# A minibinder on the strands of an AMIN domain-containing protein

The surface this binder covers is a set of beta strands and adjoining loops on an AMIN domain-containing protein from Betaproteobacteria. It offers nonpolar side chains, exposed backbone and a few charged groups to a helical minibinder of 71 residues. All structures here are computer models, and every effect on binding is predicted from them rather than measured.

Target sequence: MTIRSAFAFAAALALPLASHAADPVKIEIFLGGQLKQSVTLVGPNASARFTPHEMPDTTLELRLIAPEPVILEMKETAGQGAGSEAIGRIKLVSAGSSVAVADIKGNRFHNPYVLVRKD

Starting binder sequence: QAQFRYTADTVIGNENLMKTILGFYNRYIKDKEDGEEKLIQWMIENMGLTEEEAREALAAIMRLRAELEAQ

The predicted pose of the binder on its target:
């Protein structure tokens, strides 16, 4: 939620007026024996796009669909042509929860990932 | 309450998945008391394996770890 209200300036404590106090959602992504990426998502529809280390042909995008419970949309683009994109939704109900996102019915991800929600 | 369900064969047949689980284990689990049992419970809870399946997968993951360390 974006706070755009000028009347919040009248509260004399301007810090709360910059934004709703959305808790950060911190995600770690593991692949192939390594922590490949850490991202922080703040607020609805926050997103991060990156190419994991040593995977130049792969782009991952995480988008925060909902903050409570945390629901992410994960998009993988790997290689070129038809079938290069995979999209899935991942629920991480609590801090410390994790999920393996591979080798599942309907999953077309090129790589098996483990996602961990941090506090 | 596994969000996605796996079997022992699915895990053991996918080296990248085993490496990925091993990386997670090494970062968060291996140094804890009874770390291997904790990984078994994690696989039961988060991958939907039975206890027998999780123990099979653990054994395969640990063999993979030993092979990687020998390189």
């Amino acid at each position: 939620m974006t706070i755009r209200s000028a009347f919040a300036f009248a509260a004399a404590l301007a810090l709360p007026l910059a934004s709703h106090a959305a808790d950060p959602v911190k995600i770690e992504i593991f692949l192939g024996g390594q922590l490949k990426q850490s991202v922080t998502l703040v607020g609805p529809n926050a997103s991060a796009r990156f190419t994991p280390h040593e995977m130049p042909d792969t782009t991952l995008e995480l988008r925060l669909i909902a903050p409570e419970p945390v629901i992410l949309e994960m998009k993988e683009t790997a290689g070129q042509g038809a079938g290069s994109e995979a999209i899935g939704r991942i629920k991480l109900v609590s801090a410390g929860s994790s999920v393996a996102v591979a080798d599942i019915k309907g999953n077309r991800f090129h790589n098996p990932y483990v996602l961990v929600r941090k506090d | 309450q596994a969000q996605f369900r796996y079997t022992a064969d699915t895990v053991i047949g996918n080296e990248n998945l085993m490496k990925t689980i091993l990386g997670f284990y090494n970062r968060y689990i291996k140094d804890k008391e009874d770390g291997e049992e904790k990984l078994i419970q994690w696989m039961i809870e988060n991958m939907g394996l039975t206890e027998e399946e999780a123990r099979e997968a653990l054994a395969a993951i640990m063999r993979l770890r030993a092979e990687l360390e020998a390189q």

Each step mutates the current lead, meaning the best design so far, and is judged against it. Mutations always refer to the binder.

## The binder's loops and helix 2

Step 1 makes the change Y6M, and the predicted hold on the target is much looser. In the starting binder, loop residue Y6 lies against target A100 and A102 and hydrogen-bonds to their backbone. With methionine, the binder cannot be placed reliably. Methionine is nonpolar but has neither a ring nor a hydroxyl, which suggests that this site needs more than a greasy side chain. Y6 stays.

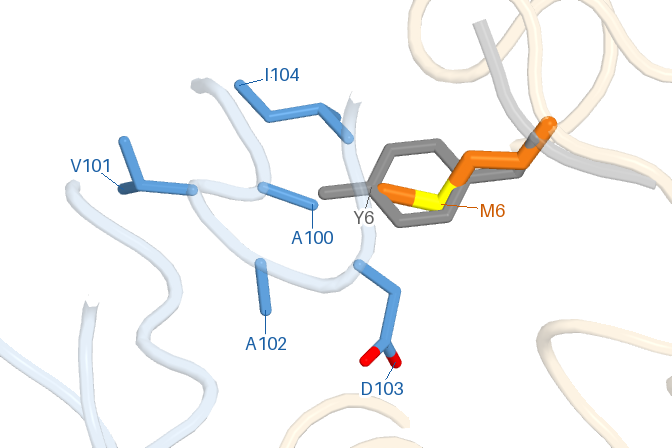
Y6M overlaid on the earlier pose near target A100, A102 and D103, with the old side chain gray, the new one orange and target residues blue. The close-ups each come from a single predicted structure, whose polar contacts are dashed; only those that persist from model to model count as bonds in the text.

After K32Q in step 2, the binder is predicted to bind much more tightly. Neither side chain at this loop position keeps steady contact with the target. Elsewhere, binder F4 gains target N107, while binder Q3 loses target V99, binder Y6 loses its packing against target A102, and binder T20 loses its hydrogen bond to target P112. These shifts do not explain the gain. The variant becomes the current lead.

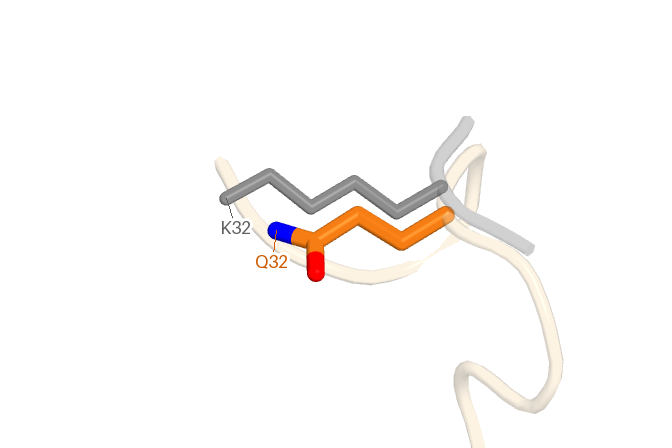
K32Q, with no target residue near enough to be drawn.

For N16M in step 3, the predicted binding verdict is unfavorable. On helix 2, binder N16 touches target P112, and the longer methionine reaches target L31 as well. Binder Y6 regains its packing against target A102, but binder F24 loses target F30. Losing that aromatic contact may outweigh the added reach, and the variant is set aside.

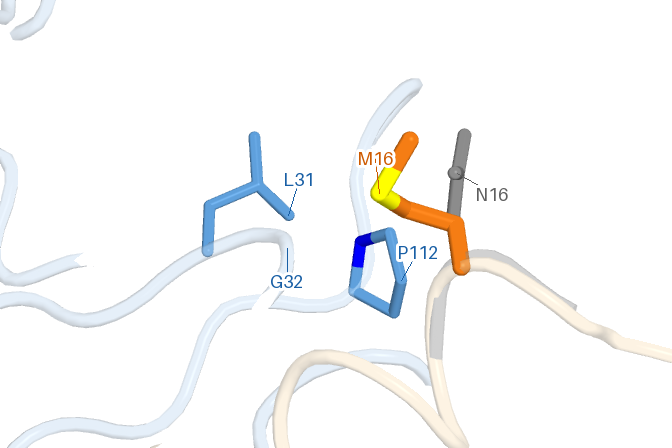
N16M beside target L31, G32 and P112.

Step 4 makes the change Q3Y, and the modelled hold is much looser. Binder Q3, in the N-terminal loop, rests against target K91 and hydrogen-bonds to its backbone. The variant has no dependable placement. A rigid, bulky ring may be unable to meet that strand's backbone as the flexible amide does. Q3 stays.

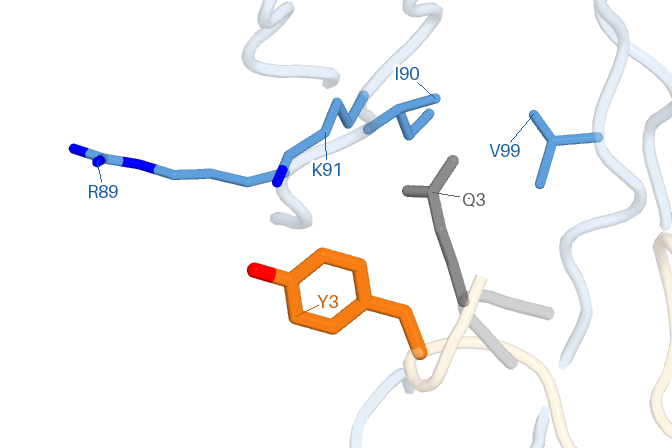
Q3Y overlaid on the earlier pose near target R89, I90, K91 and V99.

After F4L in step 5, the binder is expected to bind far more loosely. Binder loop residue F4 sits among target V99, V101, I104 and N107, whereas the leucine variant finds no convincing bound arrangement. Leucine is also hydrophobic, so the ring's size and flat shape probably matter. F4 is retained.

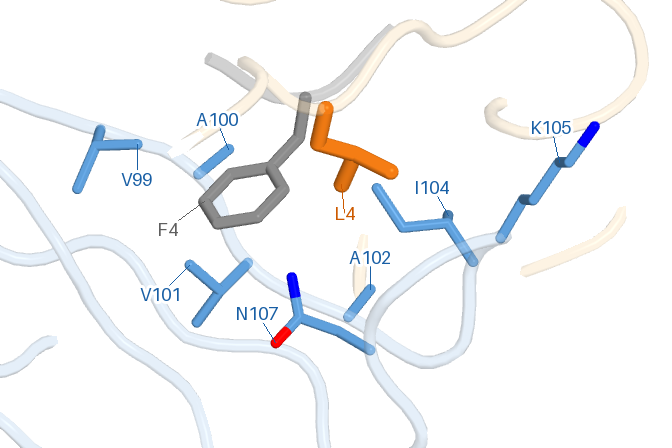
F4L overlaid on the earlier pose near target V99, V101, I104 and N107.

For N16M with R27H in step 6, the computed verdict is favorable. Binder M16 again adds target L31 to its contact with P112, while H27, further along helix 2, leans on target F30 as the arginine does. Binder T20 gains hydrogen bonds to the backbone of target G32 and P112. Binder Y6 trades packing against target I104 for A102, and binder F4 loses target V101 and N107.

This variant differs from that of step 3 only by R27H, so histidine appears to help when M16 is present, perhaps by letting binder F24 stay against target F30. Both mutations enter the current lead.

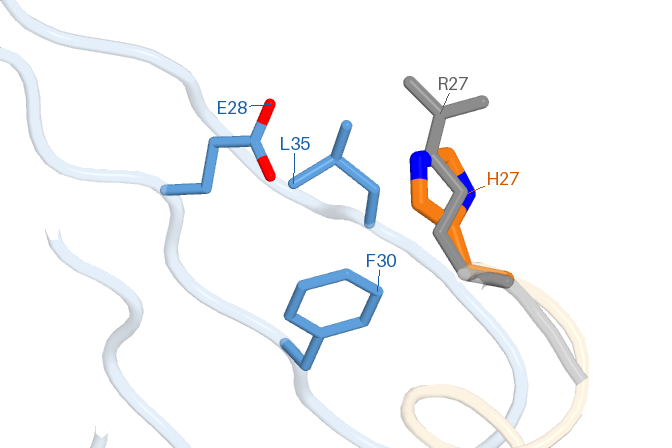
R27H beside target E28, F30 and L35.

## Along helix 2 and across the target's strands

Step 7 combines L17I and Y28F, and the predicted hold is much looser. In the lead's helix 2, L17 touches target P112, while Y28 lies against target F30, V116 and K118 and hydrogen-bonds to target E28 and K118. The variant's position is uncertain. Phenylalanine lacks the hydroxyl for those bonds, and beta-branched isoleucine suits a helix less well than leucine, so either could be responsible. Neither is kept.

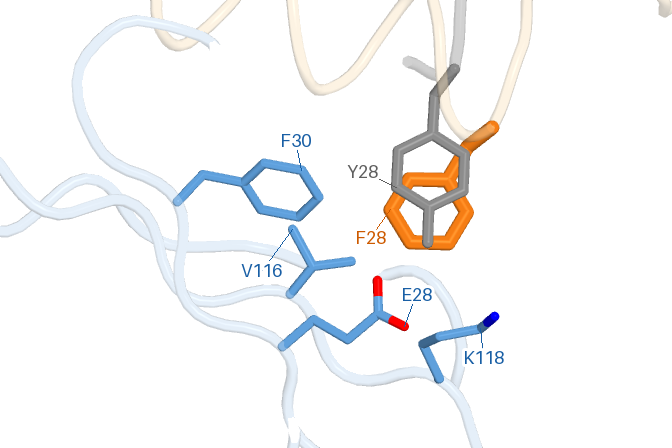
Y28F beside target E28, F30, V116 and K118.

After F4A and T20A in step 8, the binder is predicted to bind far more loosely. Binder F4 covers target V99 and I104. Binder T20, on helix 2, nestles among target F30, L31, Y113 and V114 and hydrogen-bonds to the backbone of G32 and P112. No reliable complex emerges with the alanines, plausibly because a ring and a well-placed hydroxyl vanish together, though their shares cannot be separated. The lead is unchanged.

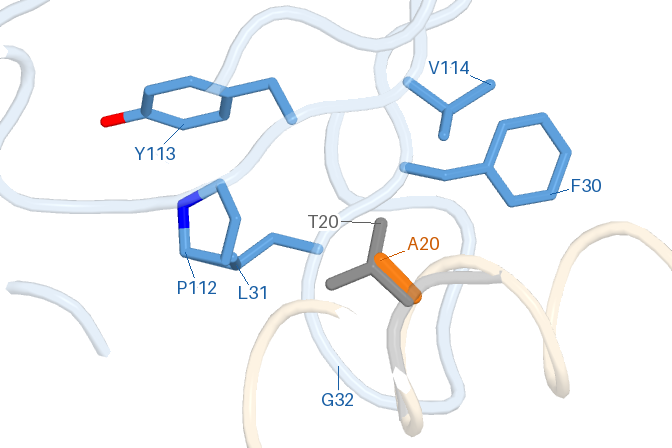
T20A overlaid on the earlier pose among target F30, L31, G32, P112, Y113 and V114.

For K19E in step 9, the predicted verdict is strongly unfavorable. This helix 2 position touches target G32 with either side chain, and the variant adds a backbone hydrogen bond to target G33. Binder Q3 and F4 also gain target V99 and V101, respectively. However, binder T20 loses its backbone-to-backbone bond with target G32, and binder F24 leaves target F30. Reversing the charge may shift how the helix sits. K19 stays.

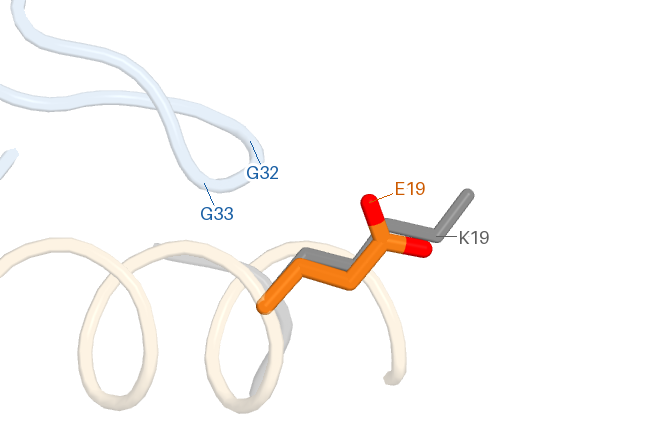
K19E beside target G32 and G33.

Step 10 pairs F4W with F24W, and the computed hold is much looser. In the lead, F4 meets target V99 and I104, and F24 on helix 2 meets target F30, V114 and V116. The variant cannot be positioned with confidence. Tryptophan may be too large for one or both sites, and the phenylalanines remain.

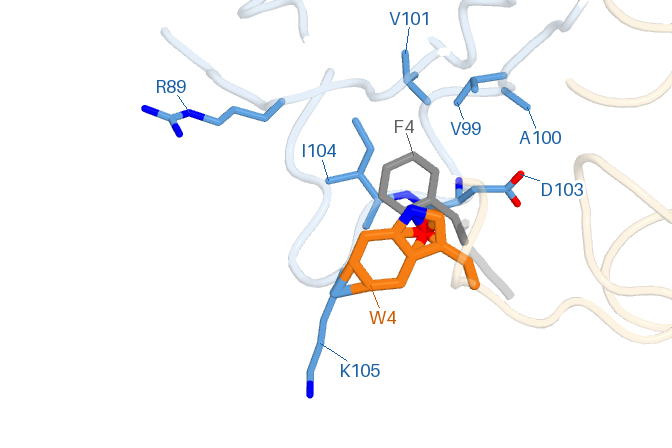
F4W near target V99, V101 and I104.

After Y6K and Y28N in step 11, the binder is expected to bind far more loosely. Both binder tyrosines combine packing with hydrogen bonds, Y6 at target A100 and A102, and Y28 around target E28, F30, V116 and K118. The replacements yield no trustworthy arrangement. They can still form hydrogen bonds, but probably cannot reproduce the rings' surface and geometry. Both are dropped.

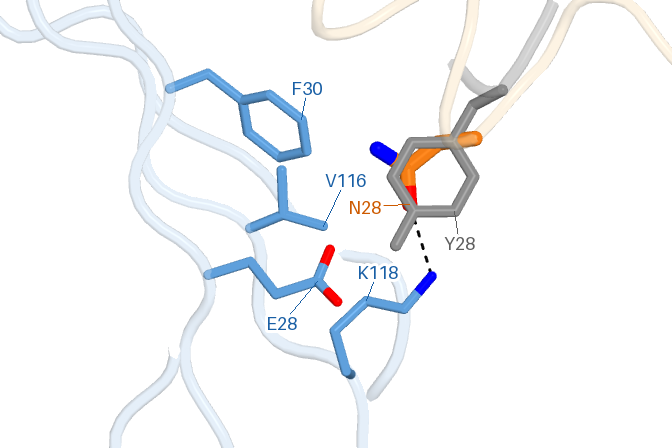
Y28N beside target E28, F30, V116 and K118.

For K19M in step 12, the modelled verdict is strongly unfavorable. Like glutamate, methionine keeps the contact with target G32 and gains a backbone bond to target G33, and binder F4 picks up target V101. Again binder T20 loses its backbone-to-backbone bond with target G32, and binder F24 loses target F30. Since acidic and neutral replacements behave alike, lysine's positive charge may matter, although no salt bridge is seen. K19 is retained.

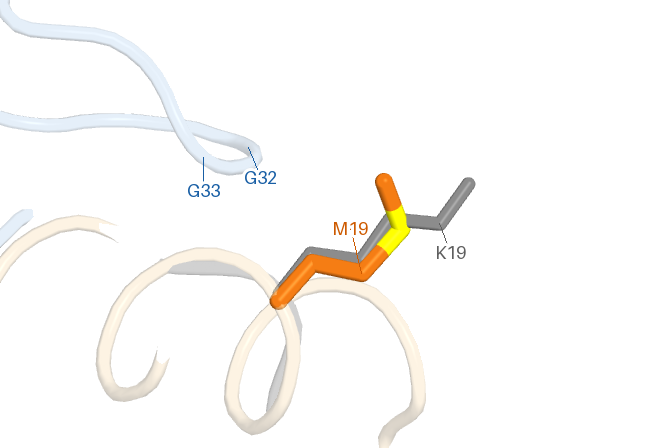
K19M beside target G32 and G33.

## The target surface around S98, A100 and P112

Step 13 combines F4Y and N46D, and the predicted hold is much looser. Binder Y4 keeps the phenylalanine's contact with target I104 but loses V99, while position 46 on helix 3 only grazes target S98 in either form. Binder F24 also loses target F30, and binder Y28 loses its hydrogen bond to target K118. A hydroxyl in a nonpolar patch or a new charge at the rim could be the cause. Neither mutation is kept.

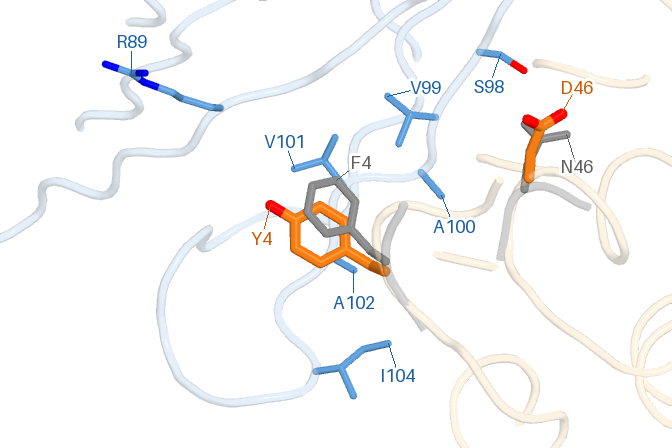
F4Y and N46D with target S98, V99, A100 and I104.

After T10D and L17F in step 14, the binder is predicted to bind more tightly. Where binder L17 reaches only target P112, F17 also covers target A100 and A102. Position 10, on helix 1, has no steady target contact before or after. Binder F4 gains target I90, and binder T20 loses its hydrogen bond to target P112. A ring spreading over small alanines is a plausible explanation, but D10 may contribute too. Both mutations join the current lead.

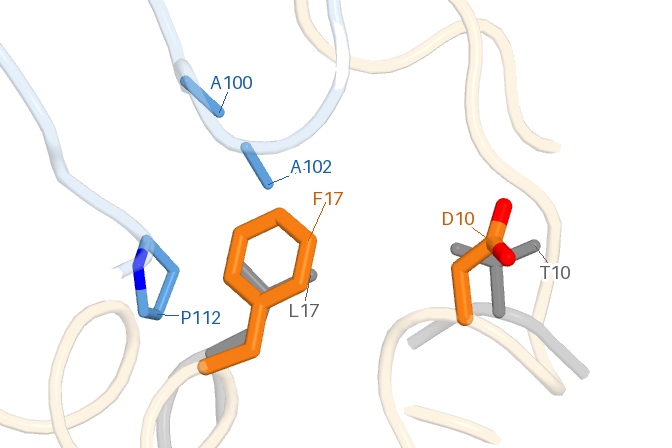
L17F and T10D with target A100, A102 and P112.

For M16S with F17S in step 15, the computed verdict is strongly unfavorable. Both serines still touch target P112, but the reach to target L31, A100 and A102 is gone. Binder F4 trades target I90 and I104 for V101, and binder T20 loses its backbone-to-backbone bond with target G32. Binder Q3 and D10 gain target V99 and I104, respectively. Small polar side chains probably leave too much nonpolar surface uncovered, and the lead stands.

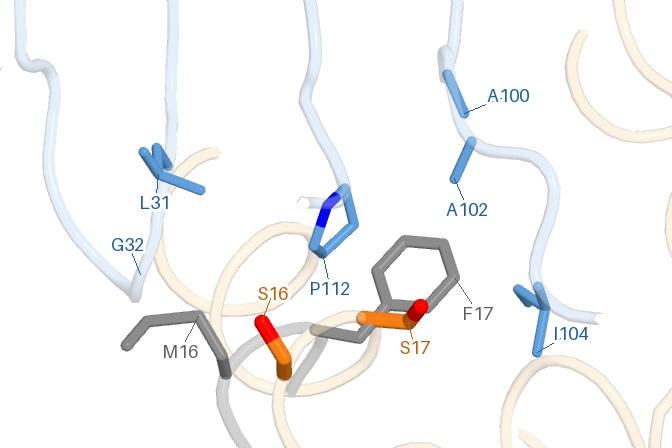
F17S and M16S near target L31, A100, A102 and P112.

Step 16 pairs N14V with N46Y, and the modelled hold is much looser. Binder loop residue N14 only brushes target P112, and binder N46 makes similarly faint contact with target S98 and A100. The variant has no reliable placement, which such marginal contacts do not explain. Valine might strain the loop, or tyrosine might crowd the rim. Both asparagines stay.

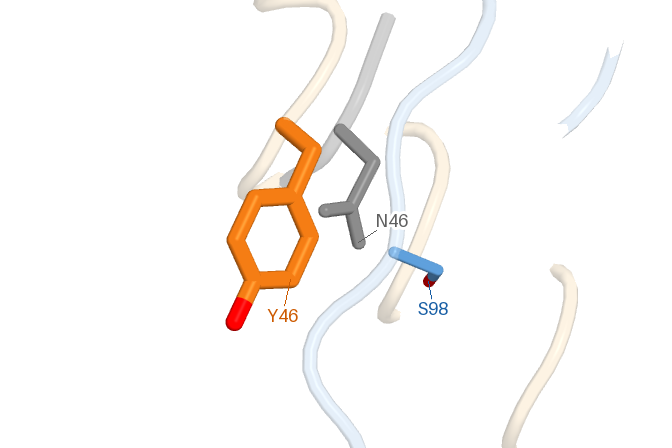
N46Y overlaid on the earlier pose beside target S98.

After M47F in step 17, the binder is expected to bind far more loosely. Either side chain on helix 3 rests against target A100, but target I104 now contacts binder F17 instead of binder F4. A rigid ring may displace neighbors that flexible methionine accommodates. M47 is retained.

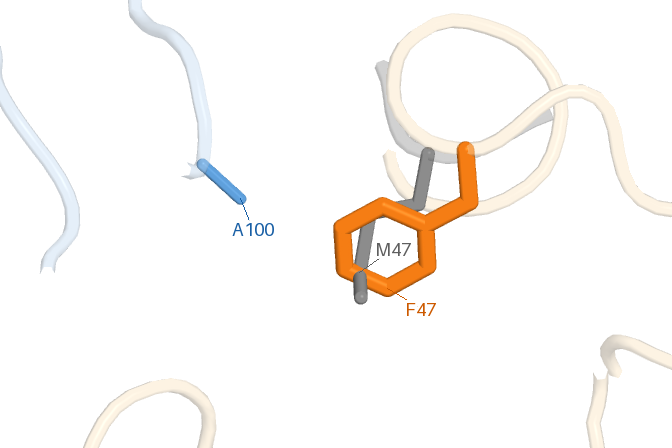
M47F beside target A100.

## The interface as a whole

The best design overall comes from step 14 and carries T10D, N16M, L17F, R27H and K32Q. It is predicted to bind much more tightly than the starting binder, and its interface is modelled with confidence.

Final binder sequence: QAQFRYTADDVIGNEMFMKTILGFYNHYIKDQEDGEEKLIQWMIENMGLTEEEAREALAAIMRLRAELEAQ

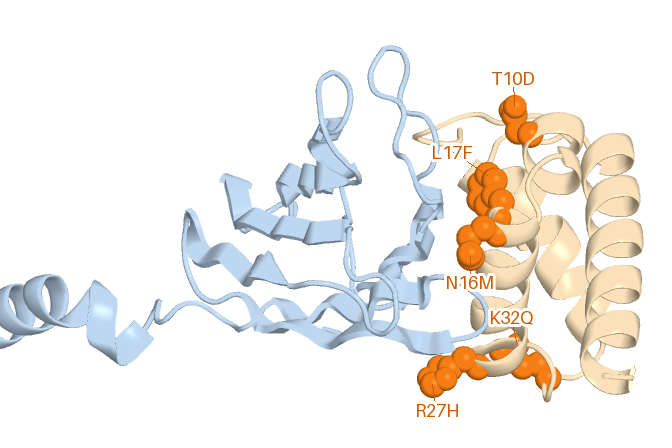
The final complex, with the target pale blue, the binder pale orange and side chains that differ from the start as orange spheres.

In the binder's N-terminal loop, the predictions favor Q3 to hydrogen-bond to the backbone of target K91, and Y6 to do so at target A100, A102 and D103. They favor phenylalanine at binder position 4, against target I90, V99 and I104. Every alternative tried there fares poorly, although only leucine is tested alone.

On helix 2, they favor sizable nonpolar side chains, M16 and F17, around target P112, with M16 accompanied by H27. They also favor keeping the small, hydrogen-bonding T20 beside target G32, the F24 ring on target F30, V114 and V116, and the Y28 hydroxyl toward target E28 and K118. The evidence for these positions comes mostly from paired mutations. Single mutations support lysine at binder position 19, flexible methionine at 47 and, for reasons the contacts leave open, glutamine at 32.

The predictions disfavor stripping rings or hydroxyls from these anchors, enlarging side chains that already fit, and gaining peripheral contacts while binder F24 loses its place against target F30.